The starting design is an antibody Fv modelled against a CdiI immunity protein domain-containing protein from Pseudomonas. Every structure and binding outcome here is computed, not measured.

Target: MKLPVLSHLLGCYFHQDWPEEYFDSAEALRNMLVDEPREMHVAGVREIDEVLGFNFSEKALEHLLVQEIGCFFAPDSEGLDYAGWLRKIREVLADGLPQC

Starting design: VH: EVQLQESGPSLVKPSQTLSLTCSVTGDSITSGFWSWIRKFPGNKLEYMGYIYGRGFTYYHPSLKSRISITRDTSKNQYYLQLNSVTTEDTATYYCARDSDDYWGQGTSVTVSS VL: DIVLTQSPATLSVTPGDSVSLSCRASQSILKLLHWYQQKSHESPRLLIKYATTRVSGIPSRFSGSGSGTDFTLSINSVETEDFGMYFCQQDFSTPETFGGGTKLEIK

Predicted complex (target, then binder):
């Protein structure tokens, strides 16, 4: 499966050392929204919808996101599983960050 | 090194509840996918379900009405409860973090009058 | 549910023979197919993950191939320690399922 936009968005902003670069996930997401063009946001939503459309198991999603994409954010830290976190990221890319 | 060990009864009567414990050492059960898998007579394997994240569970649909997987993170243990057992539940039960190929030794459970 | 069909059910071979074990999925599972060995009175042992990746510590005589619906485990020059059951397993979607197994036995 080819996910070039998600590899860029999630791999670069939630890389192995992302907590050294960003205070929290909200800062990482804000920087992603500001620094990436709208075309990347739209394409990210499309790739997320494609991934969610496969109905992967959580184990498969973990493998895809961590091992293939290089996303090191742990959704459990926010009380989410991987599918739930992907839905959250989809909404952030589509609508912007929610009010804190 | 991660080690898993099953414990529980080896004999259970039909209609009763089978309860098993998996004791884990060498890593915390708060991360990863922690599974119950069983092997029937005749060498058939069934993936029963797992617990992960903050306590999310997944169960095989055929077991969904009878199965519960829970954990106690302070004891680093997770549990299988299978209600209303029949002789068809006779199997060797394994706990596992199978993604990393860590398995318990297995515990044989017979359901019989 | 994704059904994994393994064939043959039994392979009888002499040490030194090379063999191939088949696993067919009822729908595409990409490369999310794993191979296990289970000897008598032992827990399963992971040999190949994600169709082709040999697990660290597994002898190079074991190899996996395939994607989509058709998968093969190959054992080049079977050794006496290799006899036992072989299962494929998918974790593409829930419920996660195993194949029915192939018994590798001495001729």

Numbering runs sequentially along each chain. The light chain covers the target's Phe54, Phe56, Ser57 and His63, while heavy-chain CDR-H2 reaches target Asp76 through Asp81. Between them, target Lys59 forms salt bridges with heavy-chain Asp98 and light-chain Glu96. Each candidate is compared with the parent sequence, the best design so far, which stays unless replaced.

Could heavy-chain D98E cost the binder some of its grip? No, the predicted grip stays as before. Glutamate keeps this CDR-H3 position's salt bridge with target Lys59, suggesting room for either acidic side chain.

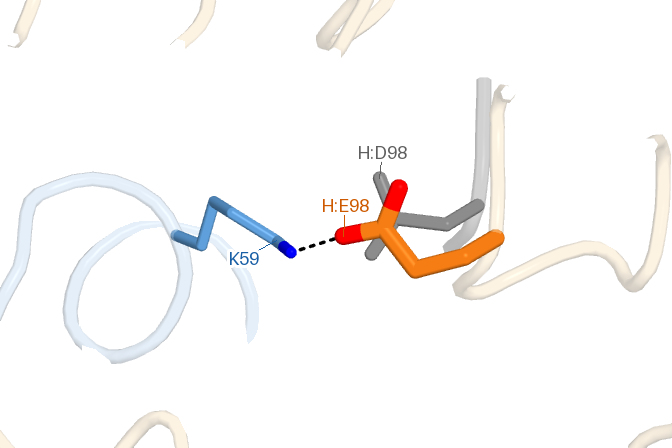
Heavy-chain D98E beside target Lys59, with the old side chain gray, the new one orange and the target blue. Here and below, any dashes link polar atoms that lie close in one sampled model; the text goes by what most predictions agree on, which may be fewer bonds.

With heavy-chain R54G, is binding tightened or loosened? Tightened, the prediction says. In CDR-H2, arginine hydrogen-bonds with target Asp76 and lies against Gly79, whereas glycine only grazes Asp76. Lost contacts do not explain a gain, though glycine may let the loop bend more comfortably. This candidate becomes the parent sequence.

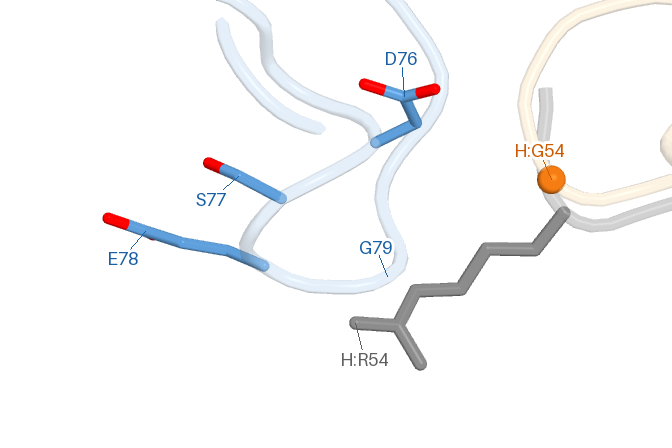
Heavy-chain R54G near target Asp76, Ser77, Glu78 and Gly79.

Is binding preserved, improved or reduced following heavy-chain S31N? Preserved, in the model. Neither serine nor asparagine at this CDR-H1 position makes steady contact with the target.

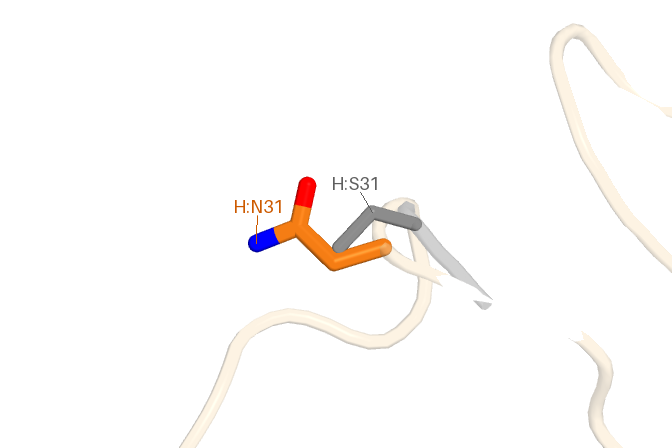
Heavy-chain S31N, with no target residue close enough to draw.

Could heavy-chain F56I and S99N weaken the hold? Yes, the computed hold loosens. Isoleucine still meets target Leu80 and Asp81, but without phenylalanine's broad ring. In CDR-H3, serine brushes target Lys59, and asparagine brushes both Lys59 and Glu62. Heavy-chain Tyr52 also shifts from target Glu58 to Asp76. Either swap could be responsible.

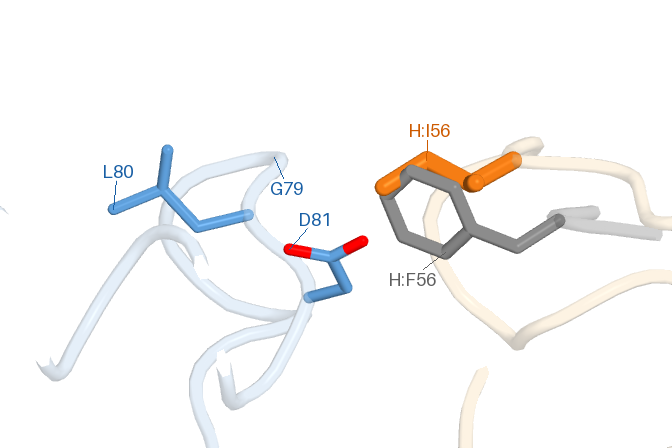
Heavy-chain F56I beside target Gly79, Leu80 and Asp81.

With light-chain L30T and Y50S, is binding tightened or loosened? Greatly loosened, by the look of the prediction, and the binder finds no reliable placement. In the parent sequence, Leu30 in CDR-L1 rests against target Phe56, while Tyr50 in CDR-L2 presses against and hydrogen-bonds to target His63. Small polar replacements probably leave these rings poorly covered, but the blame cannot be divided.

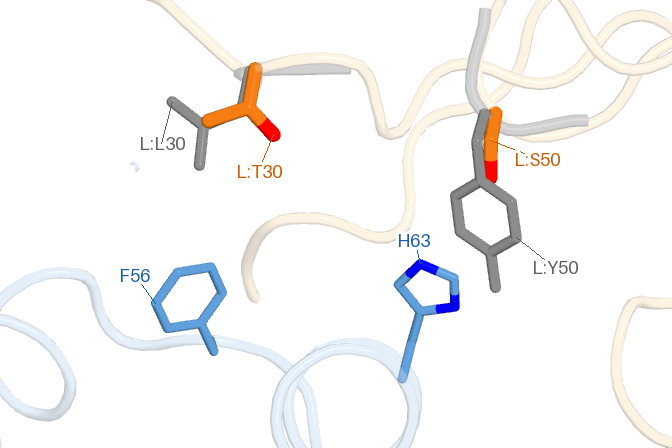
Light-chain Y50S and L30T near target Phe56 and His63.

Is binding preserved, improved or reduced by heavy-chain D98E, now that position 54 is glycine? Predicted binding is preserved. The salt bridge to target Lys59 again survives the longer side chain, and the parent sequence keeps its aspartate.

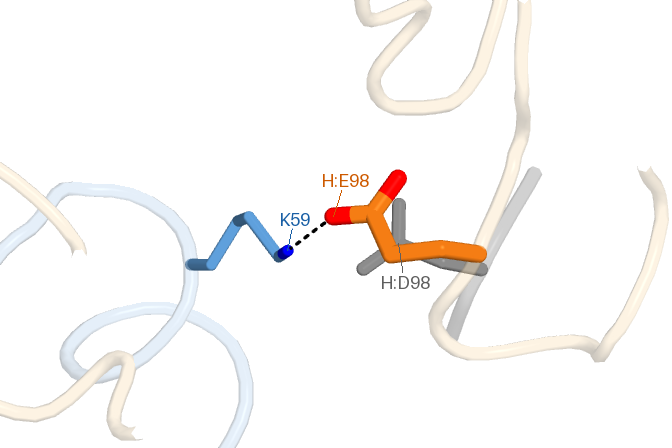
Heavy-chain D98E beside target Lys59.

Could light-chain F92L cost some grip? Yes, the modelled grip loosens. This CDR-L3 phenylalanine spans target Phe54 and Phe56. Leucine keeps Phe56 and the backbone hydrogen bond to target Ser57 but loses Phe54, so being hydrophobic seems insufficient without the ring's reach.

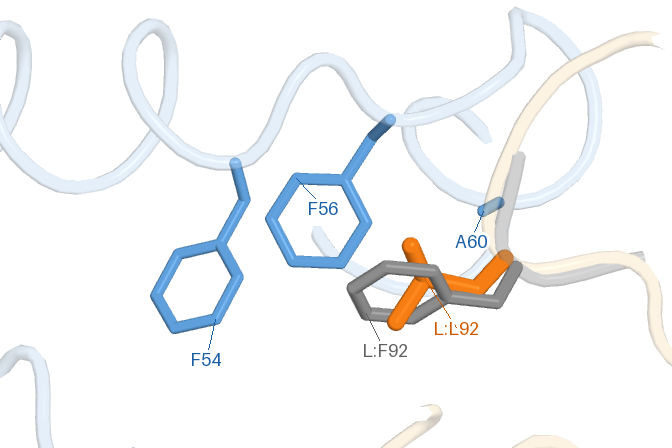
Light-chain F92L near target Phe54, Phe56 and Ala60.

With heavy-chain Y52K and light-chain S93K, is binding tightened or loosened? Seemingly neither, as computed. Tyr52 lies against target Glu58, which the lysine merely grazes despite their opposite charges. Light-chain position 93 skims target Asn55 and Ser57 before and after, with lysine also brushing Phe54. Neither new charge finds a salt bridge.

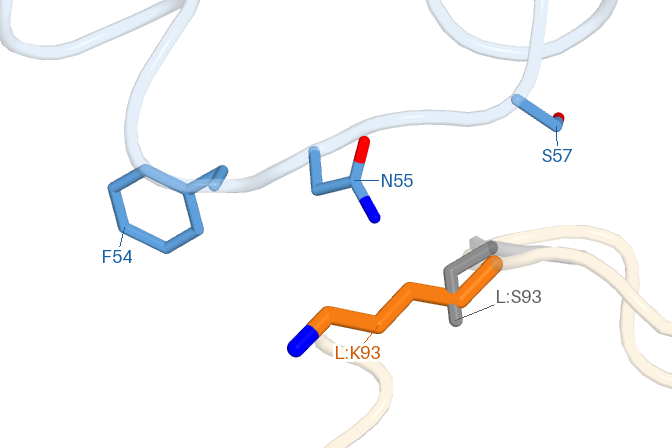
Light-chain S93K near target Phe54, Asn55 and Ser57.

Is binding preserved, improved or reduced following heavy-chain F33R and light-chain L32F? It is predicted to be preserved. In CDR-H1, Phe33 lies across target Glu58, Lys59 and Glu62; arginine gives up Glu58 but forms a salt bridge with Glu62. In CDR-L1, the new phenylalanine keeps leucine's contact with target Phe56 and adds Ala60 and His63. Meanwhile, heavy-chain Tyr47 and Tyr50 let go of target Lys59, so gains and losses may cancel.

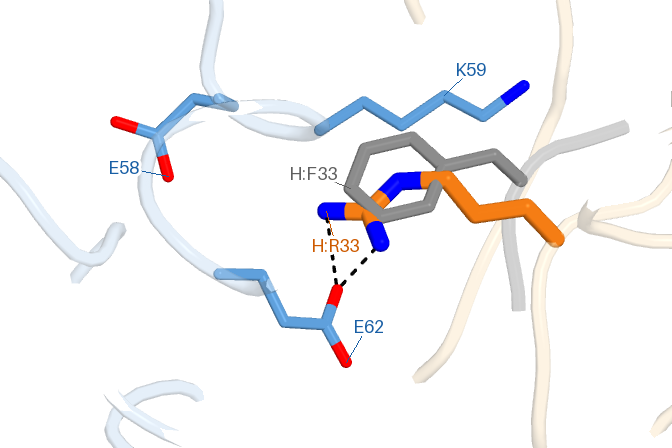
Heavy-chain F33R beside target Glu58, Lys59 and Glu62.

Could heavy-chain F33L and G54W weaken the hold? Yes, the predicted hold loosens drastically, leaving no trustworthy arrangement of the complex. Leucine removes the ring covering target Glu58, Lys59 and Glu62, and tryptophan brings rigid bulk where glycine only grazes target Asp76. Lost cover or crowding is plausible, but neither swap is tested alone.

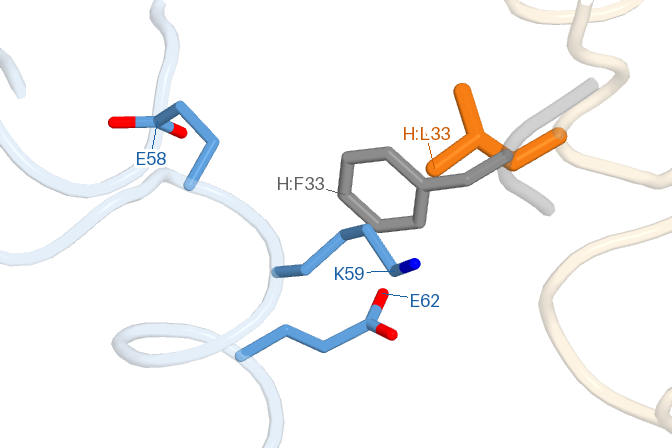
Heavy-chain F33L, laid onto the parent sequence's pose, near target Glu58, Lys59 and Glu62.

With light-chain F92H, is binding tightened or loosened? Loosened, according to the model. Like leucine, histidine retains target Phe56 and the backbone bond to Ser57 while losing Phe54. A smaller, more polar ring apparently cannot bridge the target's phenylalanines either.

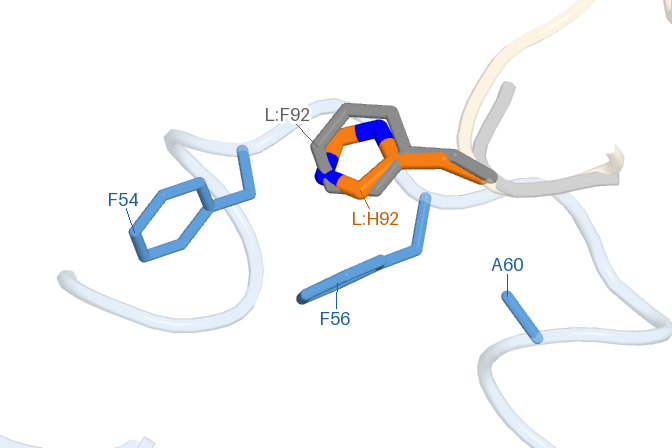
Light-chain F92H near target Phe54, Phe56 and Ala60.

Is binding preserved, improved or reduced following light-chain T94D and E96L? Improved, by prediction. In CDR-L3, aspartate sits against target Ser57 as threonine does, while leucine gives up glutamate's salt bridge and only brushes target Ser57 and Lys59. Heavy-chain Ser99 now hydrogen-bonds to target Lys59, and heavy-chain Tyr52 to target Glu58, while heavy-chain Phe56 reaches target Gly79. The heavy chain may be seating better, though neither swap can claim the credit alone. Both enter the parent sequence.

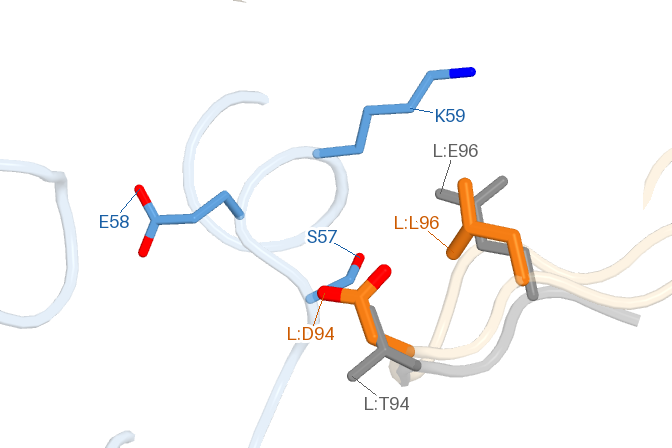
Light-chain E96L and T94D near target Ser57, Glu58 and Lys59.

Could heavy-chain W34R and light-chain L32Y cost some grip? No, the computed grip stays as before. Heavy-chain position 34 has no steady target contact either way. Tyrosine extends leucine's reach from target Phe56 to Ala60 and His63, and light-chain Lys31 gains a salt bridge with target Glu68, but heavy-chain Phe56 leaves target Gly79.

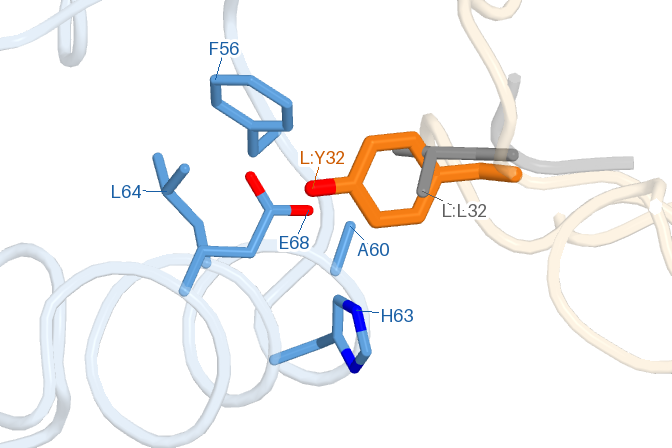
Light-chain L32Y near target Phe56, Ala60, His63, Leu64 and Glu68.

With heavy-chain D101G and light-chain L32Y, is binding tightened or loosened? Seemingly neither, in the model. Position 101 in CDR-H3 makes no steady target contact. Tyrosine again covers target Phe56, Ala60 and His63, and light-chain Ser93 hydrogen-bonds to the backbone of target Asn55. Aromatics at light-chain 32 appear to fit, yet bring no net gain in any pairing tried.

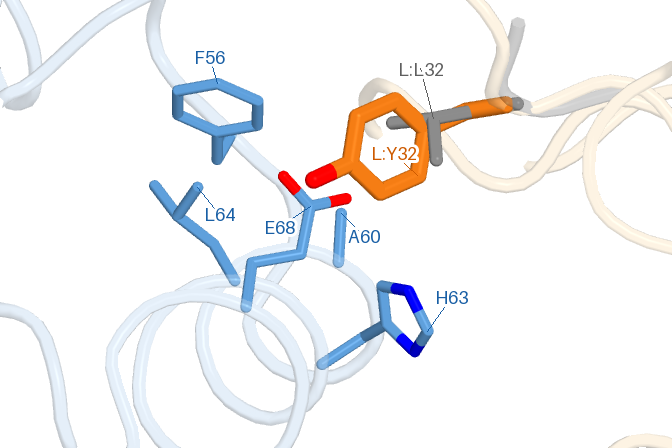
Light-chain L32Y beside target Phe56, Ala60, His63, Leu64 and Glu68.

Is binding preserved, improved or reduced following light-chain V55A? Preserved, the calculation says. Neither residue at this CDR-L2 position steadily touches the target, so trimming it probably leaves the interface undisturbed.

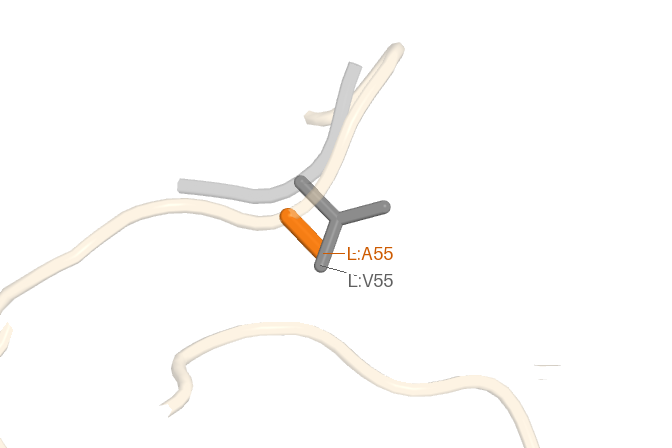
Light-chain V55A, with no target residue close enough to draw.

Could heavy-chain F33Y and light-chain Y50W weaken the hold? Yes, the predicted hold loosens. Tyrosine keeps target Glu58 and Lys59 but loses Glu62, while tryptophan preserves both the packing and the hydrogen bond with target His63. Elsewhere, light-chain Leu32 slips off target Phe56, light-chain Phe92 leaves target Phe54, and heavy-chain Tyr52 moves its hydrogen bond from target Glu58 to Asp81. One or both larger side chains may nudge the binder out of position.

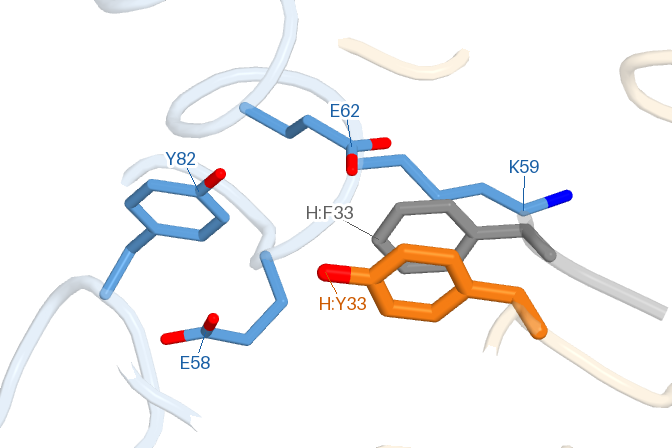
Heavy-chain F33Y near target Glu58, Lys59, Glu62 and Tyr82.

With light-chain S93F, is binding tightened or loosened? Loosened, by the look of the model. This CDR-L3 serine skims target Asn55, Phe56 and Ser57, while phenylalanine presses against Asn55. The contacts do not explain the loss. Since lysine is tolerated here in a paired swap, a rigid hydrophobic ring may simply suit this polar spot poorly.

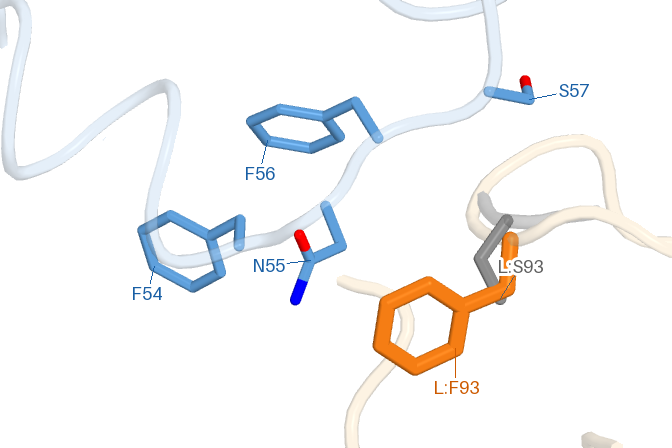
Light-chain S93F near target Phe54, Asn55, Phe56 and Ser57.

The best design overall carries heavy-chain R54G with light-chain T94D and E96L. It is predicted to bind far better than the starting design, with a confidently modelled interface.

Final design: VH: EVQLQESGPSLVKPSQTLSLTCSVTGDSITSGFWSWIRKFPGNKLEYMGYIYGGGFTYYHPSLKSRISITRDTSKNQYYLQLNSVTTEDTATYYCARDSDDYWGQGTSVTVSS VL: DIVLTQSPATLSVTPGDSVSLSCRASQSILKLLHWYQQKSHESPRLLIKYATTRVSGIPSRFSGSGSGTDFTLSINSVETEDFGMYFCQQDFSDPLTFGGGTKLEIK

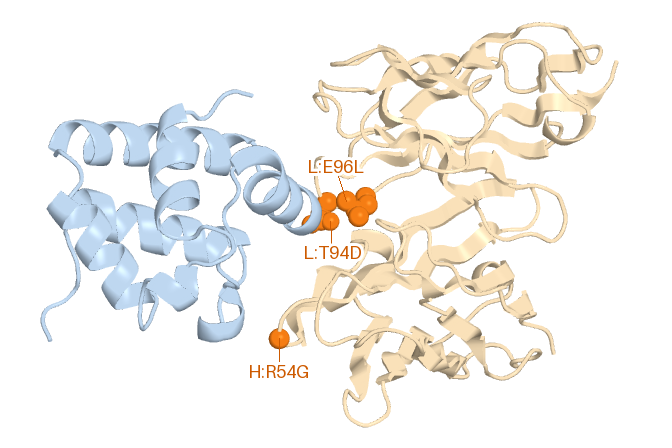
The final complex, with the target pale blue, the binder pale orange and side chains that differ from the start as orange spheres.

The predictions favor hydrophobic cover for the target's Phe54 and Phe56, above all phenylalanine at light-chain 92, supported by light-chain Leu30 and Leu32. Target Ser57 takes backbone hydrogen bonds from light-chain Asp91 and Phe92, and target His63 is well served by light-chain Tyr50. For target Lys59, they favor an acid at heavy-chain 98 and hydrogen bonds from heavy-chain Tyr47 and Ser99, with light-chain Asp94 and Leu96 together preferred to the pair that supplies another salt bridge. Heavy-chain Phe33 covers target Glu58, Lys59 and Glu62, heavy-chain Phe56 covers target Gly79 through Asp81, and glycine suits heavy-chain 54, whose backbone hydrogen-bonds to target Asp76 in the final model.

The predictions argue against leucine or histidine at light-chain 92 and phenylalanine at light-chain 93. They also disfavor, as pairs, shrinking light-chain 30 and 50, enlarging heavy-chain 33 and light-chain 50, heavy-chain F56I with S99N, and heavy-chain F33L with G54W.